A helical surface that mixes acidic side chains with leucines and a phenylalanine poses a chemical problem: a binder must cover the nonpolar patches without stranding the neighbouring charges. The surface here belonged to a bacterial DUF2089 family protein, and the binder was a nanobody. All structures and binding outcomes were predicted by computation, and none was measured.

Target: MKQLKKSLPHVCPACQSPLKVTSLACGACDTVVSGSFELPLLARLSEEELQFVLDFVKSSGSLKVMAQQLGLSYPTVRNLLDDIILKIETNERNLKSDK

Starting nanobody: QVQLQESGGGLVMTGGSLRLSCAVSGRTAYIFIMAWFRQAPGKEREFVSGMVTSDGKTYSADSVKDRFTISRDKTKNTVYLQMNSLKPEDTAVYYCAAGHRLLEEAIFNPEDYDYWGQGTQVTVSS

Computed backbone of the complex, before any changes:
């Protein structure tokens, strides 16, 4: 309750089902947008998984550069990318099933 | 560059309890799986209990399922194994492991772990 994560939660802590967004508030005025909004596909990844994707994009897709920056072997970083791709594809199928 | 240090092993009577600790230090970015394995003399290393770090989901071998619990204290970078109702067949060296694979099925396979501790001996006497 008061120990909310600094990042956006994406699963229910009780049952592990995907969360929805029901309210958004403007940081500049008093506007609140209410509804039932699905989390974007990438928001279903954990914060650290998302950080890997961001680093990959910011390196222009260079796993060699990422491996060097992370102090990891290229195969390790390649496996990480493949694992994340599979997770994204699984989330995509689950999103379509929820409709 | 990730170092794992186990502690808490020892001698305990059948039916007793122990809590193992694994202190994790170093460059810990993108560690997605953590687990305990054990190895008895003359046997291969076997999976005991593991967790996915992103959501805290845990898995345990059938032989320990209702007796052992893996947990994690993120603020101390420490992983625990609570072992209850210990039996002589639980006697082994227990190893902490961490890995970068993020798929859940990788948790069970020691070859998918990148970092290992030195082990701590657990001995369960009759």
């Amino acid at each position: 309750m008061k120990q909310l994560k600094k990042s956006l939660p994406h699963v229910c802590p009780a049952c592990q089902s995907p969360l929805k967004v029901t309210s958004l508030a403007c940081g500049a005025c008093d506007t609140v947008v209410s509804g039932s909004f699905e989390l974007p596909l990438l928001a279903r990844l954990s914060e650290e998984e998302l950080q890997f994707v961001l680093d990959f994009v910011k390196s222009s897709g260079s796993l060699k550069v990422m491996a060097q920056q992370l102090g990891l072997s290229y195969p390790t970083v390649r496996n990480l990318l493949d694992d994340i791709i599979l997770k994204i594809e699984t989330n995509e199928r689950n999103l379509k099933s929820d409709k | 560059q990730v170092q794992l240090q186990e502690s808490g092993g020892g001698l305990v009577m059948t039916g007793g309890s122990l809590r193992l600790s694994c202190a994790v230090s170093g460059r810990t970015a993108y560690i997605f799986i953590m687990a305990w394995f054990r190895q008895a003399p003359g046997k291969e290393r076997e999976f005991v209990s593991g967790m996915v770090t992103s959501d805290g989901k845990t898995y345990s071998a059938d032989s320990v399922k209702d007796r052992f619990t893996i947990s994690r204290d993120k603020t101390k970078n420490t992983v625990y194994l609570q072992m209850n109702s210990l039996k002589p067949e639980d006697t082994a060296v227990y190893y902490c492991a961490a890995g970068h694979r993020l798929l859940e099925e990788a948790i069970f396979n020691p070859e998918d772990y990148d970092y290992w501790g030195q082990g701590t001996q657990v001995t369960v006497s009759s």

Numbering runs sequentially along each chain, not by an antibody scheme. Substituted residues are always the nanobody's, and the partners they touch are the target's. Each variant was built on, and compared with, the best design so far, called the incumbent.

## Variant 1

R27T in CDR1 was combined with R101E and L102Y in CDR3. R27 had hydrogen-bonded to the backbone of target Q69 and L70, R101 had touched N79 and formed a salt bridge with D83, and L102 had rested against E49, D83 and I84. The variant was predicted to fall far short of the incumbent. No reliable pose emerged. Glutamate facing D83 would turn attraction into repulsion, although any of the changes could have contributed.

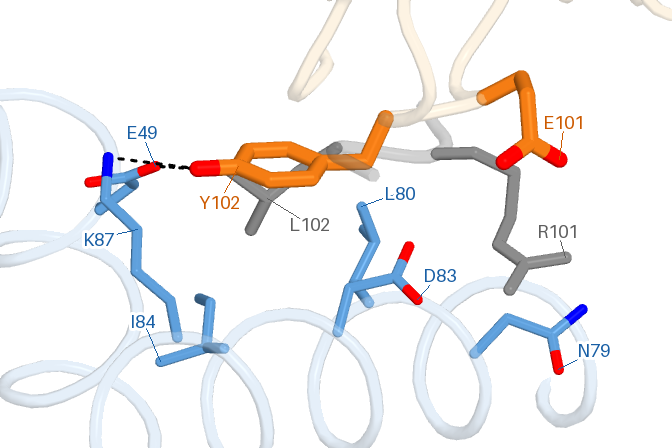
L102Y and R101E near target E49, N79, D83 and I84, with old side chains gray, new ones orange and target residues blue. The close-ups each come from a single predicted structure, whose polar contacts are dashed; only those that persist from model to model count as bonds in the text.

## Variant 2

L102T, L103I and Y115E all lay in CDR3. L103, next to L102, had lain against target D83 and L86, while Y115 had grazed L72. The computed binding outlook was likely neutral. T102 hydrogen-bonded to E49 and K87, and binder D114 to T76, but contact with I84 and L86 disappeared and E115 found no steady partner. Polar gains may have offset nonpolar losses.

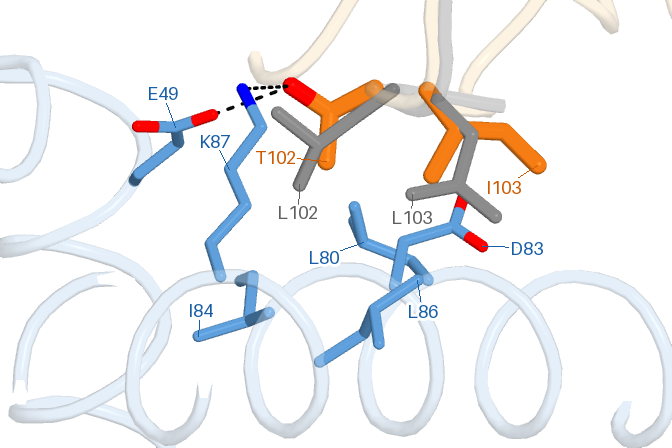
L102T and L103I beside target E49, D83, I84, L86 and K87.

## Variant 3

R27D and Y30K in CDR1 accompanied S54V in CDR2. R27 had held the target backbone, and S54 had only brushed S46, E49 and K87. Y30 had nestled among E48, Q51, F52 and L70, hydrogen-bonding to D55 and the F52 backbone. This variant was predicted to bind far less strongly, and its placement was uncertain. Aspartate cannot donate arginine's hydrogen bonds, and lysine lacks tyrosine's broad ring, so both CDR1 anchors may have suffered.

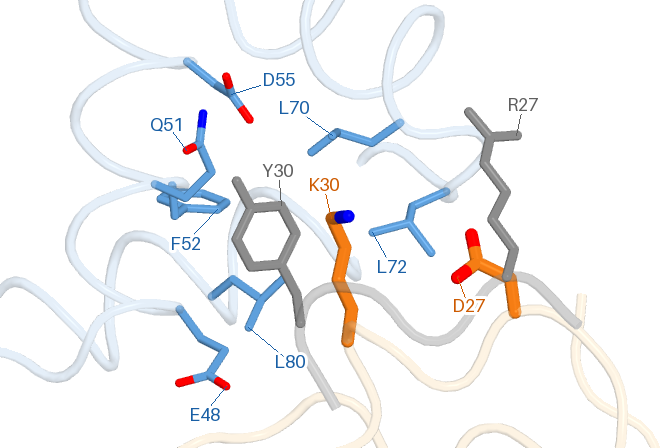
Y30K and R27D near target E48, F52, D55 and L70.

## Variant 4

F32V, in CDR1, joined R101D and L102E. F32 had covered target E48, E49 and L80, and the other two residues had met D83. Together, the substitutions severely compromised predicted affinity. No trustworthy pose was found, but new carboxylates near E49 and D83 would plausibly be repelled, and valine would cover less than phenylalanine.

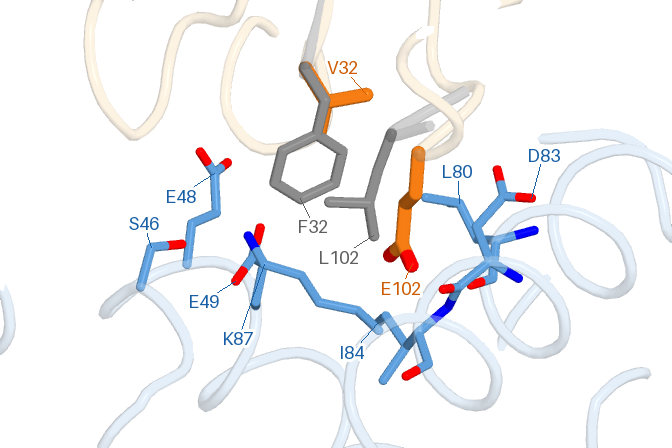
L102E and F32V, laid onto the earlier design's pose, near target E48, E49, L80 and D83.

## Variant 5

Y30N, S54R and L102E replaced the ring against target F52, the peripheral serine and the leucine beside I84. In the prediction, the variant greatly underperformed the incumbent. Its pose was unresolved. Asparagine probably could not fill the tyrosine's space, and glutamate again sat at a position flanked by acids.

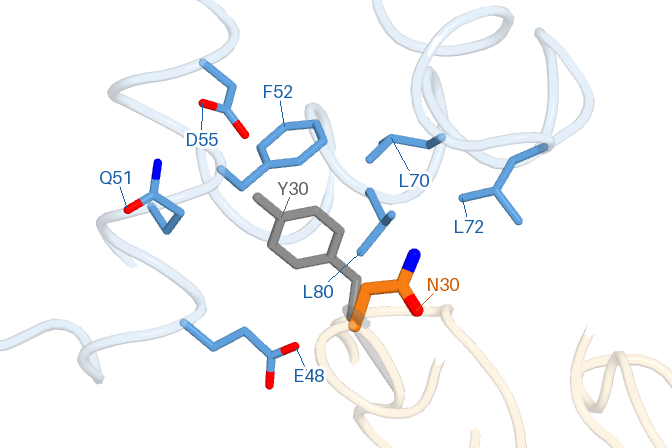
Y30N, laid onto the earlier design's pose, among target E48, Q51, F52, D55 and L70.

## Variant 6

S54I, L102F and L103M altered the serine and both leucines that had lain against target D83. The modelled outlook for binding was likely negative. No dependable pose was obtained. All the new side chains were nonpolar, which suggested that shape mattered as well as hydrophobicity.

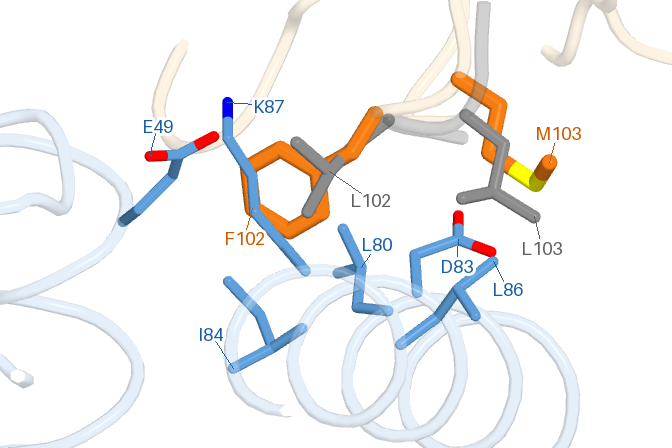
L102F and L103M near target D83, I84, L86 and K87.

## Variant 7

Y30N, R101K and L102T changed the residues that had met target F52, D83 and I84, respectively. The variant was expected to bind much less strongly, and it could not be placed with confidence. Threonine had been tolerated in variant 2, so suspicion fell mainly on the lost ring or the lost arginine.

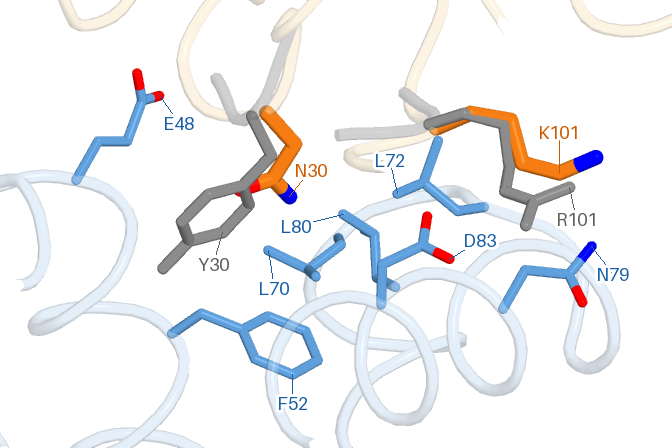
Y30N and R101K, laid onto the earlier design's pose, near target F52, L70, N79 and D83.

## Variant 8

L102V alone shortened the side chain lying against target E49, D83 and I84. Predicted affinity was conserved. Valine kept E49 and the backbone hydrogen bond to D83 but lost I84, and binder Y30 lost its bond to the F52 backbone. The position apparently did not need leucine's full length.

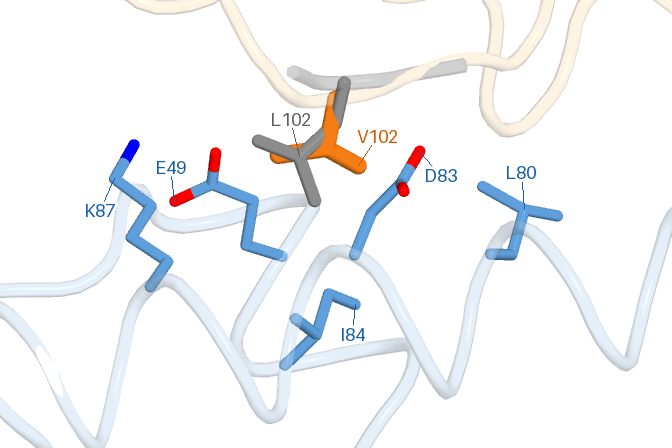
L102V beside target E49, D83 and I84.

## Variant 9

H100K replaced the CDR3 histidine that had rested on target L72, T76 and L80. The variant underperformed the incumbent in the model. Lysine reached the same residues, while binder R27 lost its bond to the Q69 backbone. A compact ring may suit this largely nonpolar patch better than a flexible, charged chain.

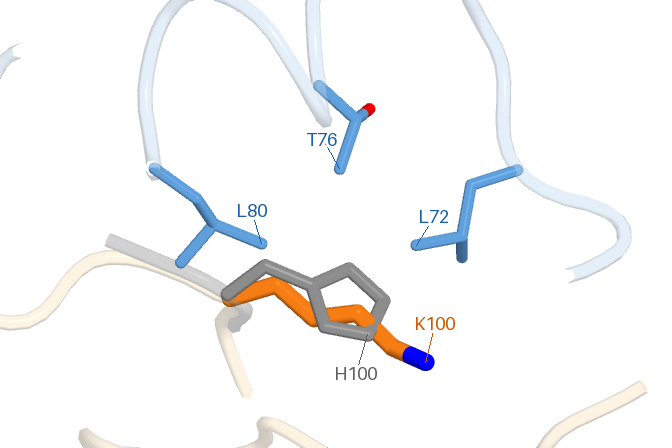
H100K against target L72, T76 and L80.

## Variant 10

D112E lengthened a CDR3 residue with no steady target contact. The predicted effect on binding was neutral. Glutamate found no partner either, as might be expected of a conservative change outside the interface.

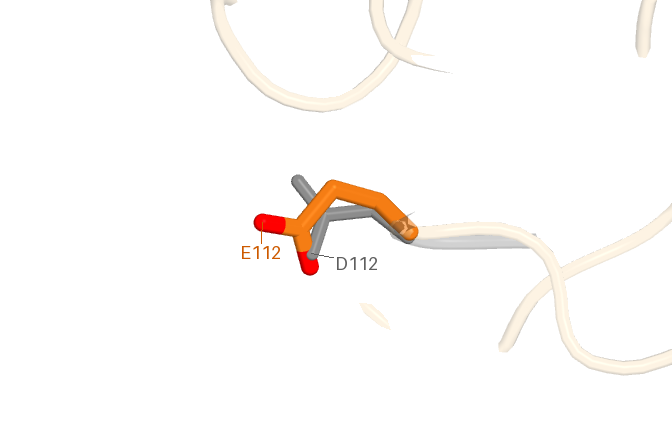
D112E, with no target residue close enough to be drawn.

## Variant 11

I31N, L102Q and D114Y were combined. I31 had skimmed target E48 and D114 had skimmed T76, whereas L102 had sat firmly against E49, D83 and I84. The variant was expected to bind far more weakly. With no credible pose, the cause stayed open; glutamine may have fitted poorly, or the other changes may have disturbed the loops.

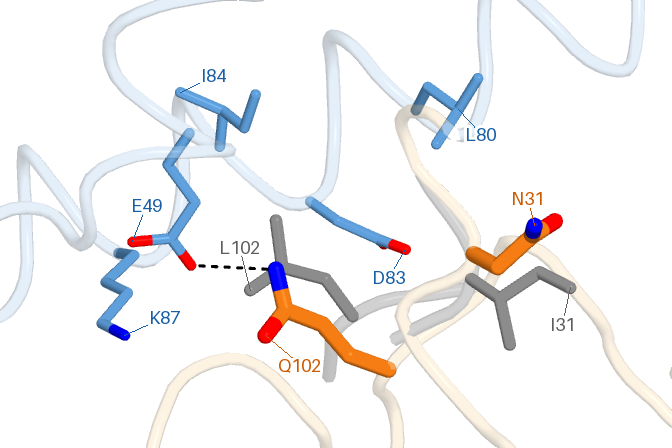
L102Q and I31N, with target E49, L80, D83 and I84.

## Variant 12

D114G removed the side chain that had lightly touched target T76. Computed affinity was essentially unchanged. Glycine made no lasting contact, suggesting that the aspartate had contributed little.

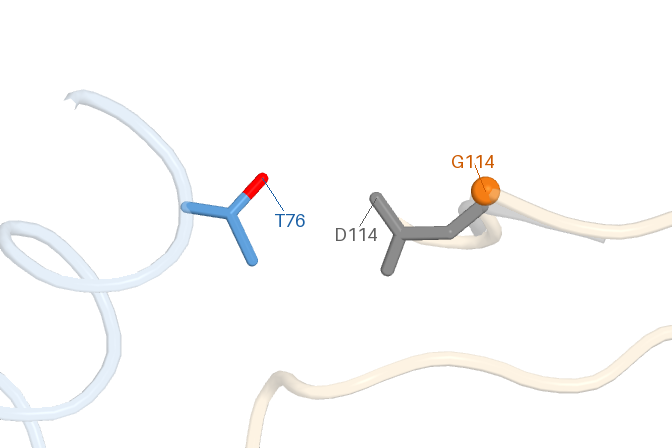
D114G near target T76.

## Variant 13

Y30F, S54A and L102F removed the hydroxyl that had reached target D55, trimmed the peripheral serine and enlarged the residue beside I84. The variant was predicted to trail the incumbent, and its pose remained doubtful. Lost hydrogen bonding or crowding at 102 could each explain the decline.

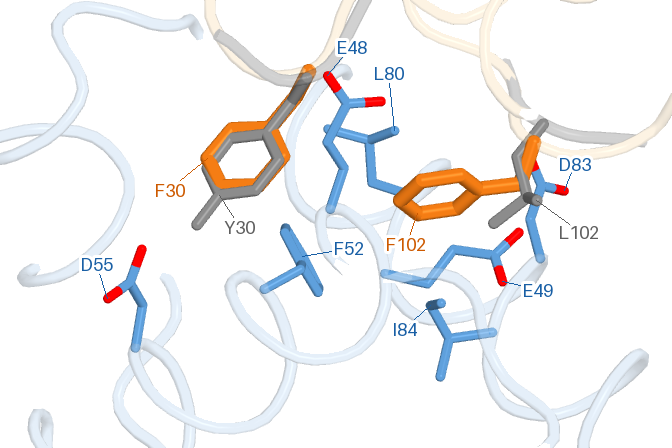
Y30F and L102F near target F52, D55, D83 and I84.

## Variant 14

S54T, R101K and Y115N changed two residues with only glancing contacts and the arginine paired with target D83. The computed binding outlook was strongly negative. No convincing pose formed. As in variant 7, lysine preserved the charge but perhaps not the reach and hydrogen-bonding geometry of arginine, although neither variant isolated it.

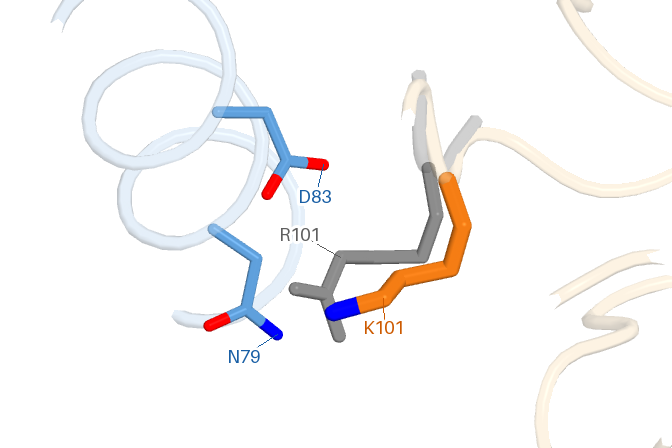
R101K near target N79 and D83.

## Variant 15

A106Y enlarged a CDR3 alanine that had made no steady target contact. The variant was predicted to bind more strongly, and it became the incumbent. Y106 only grazed D83, and binder L102 lost contact with E49, so the contacts did not explain the gain. The ring may have helped brace the loop.

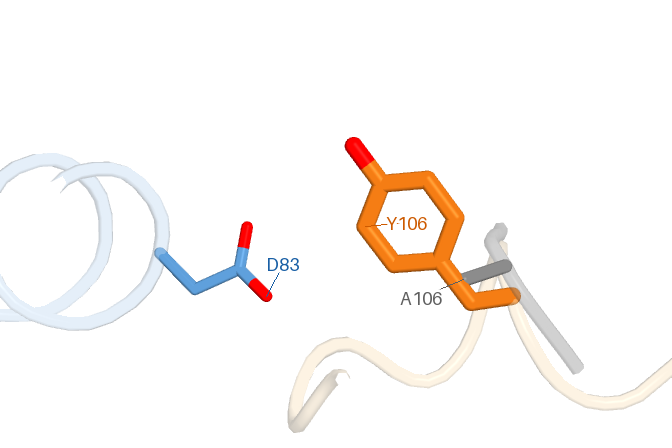
A106Y near target D83.

## Variant 16

A29E, added to the Y106 design, replaced a CDR1 alanine at the fringe of target E48. Modelled affinity held steady, and the substitution was not retained. Glutamate likewise only brushed E48, perhaps staying exposed enough to escape repulsion.

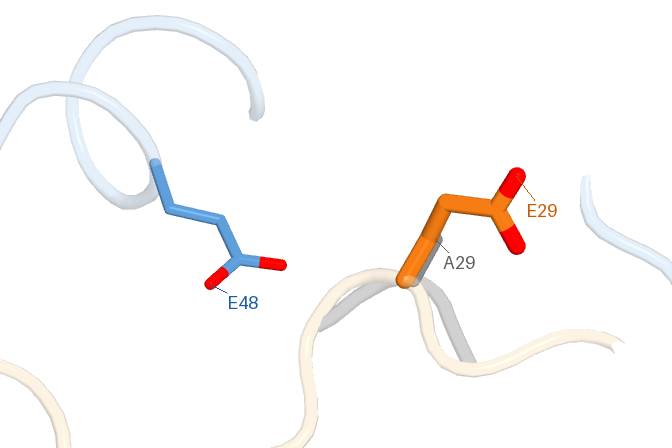
A29E near target E48.

## Variant 17

A29E returned with I33L and L102V. A29 had skirted target E48, I33 in CDR1 had lacked a steady partner, and L102 had touched D83 and I84. The variant was predicted to outperform the incumbent, and all three substitutions were carried forward. V102 contacted E49 as well as D83 and I84, while binder Y30 gained L80 and R27 settled against L70. L33 still had no steady contact. A29E and L102V had each been neutral alone, the latter before Y106, so a subtle repacking involving L33 or the combination seemed possible.

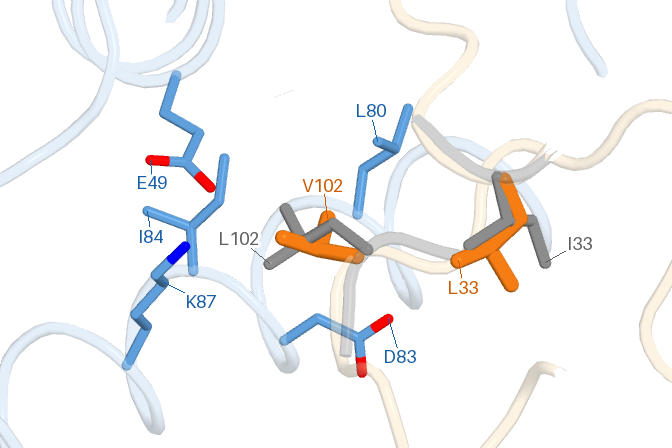
L102V and I33L, with target E49, L80, D83 and I84.

## Variant 18

Y30F, S54G and L103W were introduced together. Y30 had hydrogen-bonded to target D55 and the Q51 and F52 backbone, S54 had remained peripheral, and L103 had touched D83 and L86. The predicted outlook for binding was likely negative. F30 kept the ring's packing but lost those hydrogen bonds, and G54 had no steady contact. W103 added K87 and a bond to the D83 backbone, while binder V102 lost E49 and I84. The missing hydroxyl, or displacement by the bulky tryptophan, may have outweighed these gains.

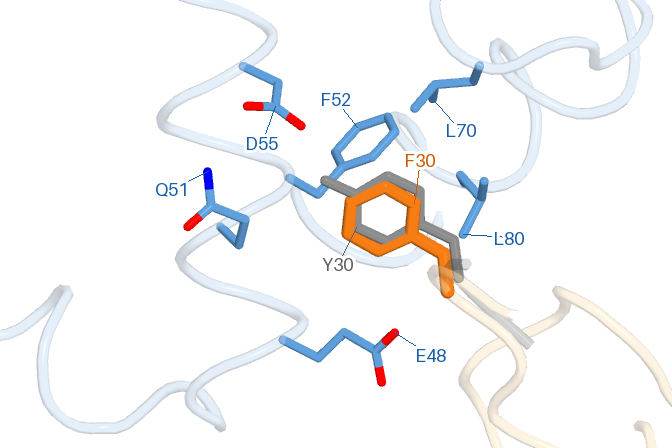
Y30F among target E48, Q51, F52, D55, L70 and L80.

## What the target wanted

The best design was variant 17, carrying A29E, I33L, L102V and A106Y. It was predicted to bind far better than the starting nanobody, with moderate confidence in the interface.

Final nanobody: QVQLQESGGGLVMTGGSLRLSCAVSGRTEYIFLMAWFRQAPGKEREFVSGMVTSDGKTYSADSVKDRFTISRDKTKNTVYLQMNSLKPEDTAVYYCAAGHRVLEEYIFNPEDYDYWGQGTQVTVSS

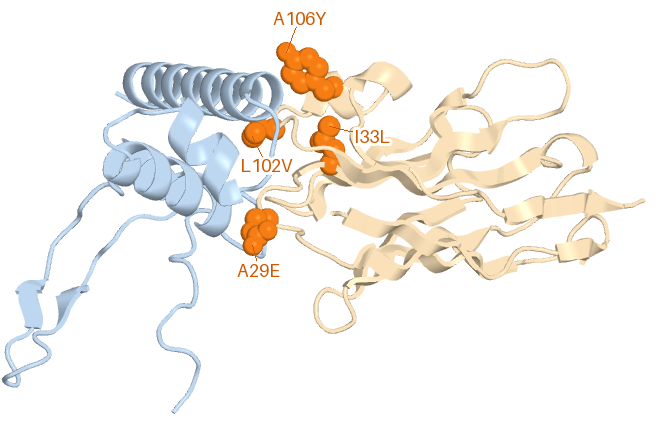
The final complex, with the target pale blue, the binder pale orange and side chains that differ from the start as orange spheres.

The predictions favored keeping the original anchors, although most were changed only in combination. In CDR1, these were R27 donating hydrogen bonds to the target backbone at Q69 and L70, Y30 offering a ring to F52 and a hydroxyl to D55, and F32 covering E48, E49 and L80. In CDR3, they were H100 on the L72, T76 and L80 patch, R101 paired with D83, a modest side chain such as valine at 102, and leucine at 103 against L86. The gains came with tyrosine at 106 and the combined changes at 29, 33 and 102.

The predictions disfavored lysine at 100 and variants with acids at 27, 101 or 102, lysine at 101, aromatic bulk at 102 or 103, or any tested replacement of Y30.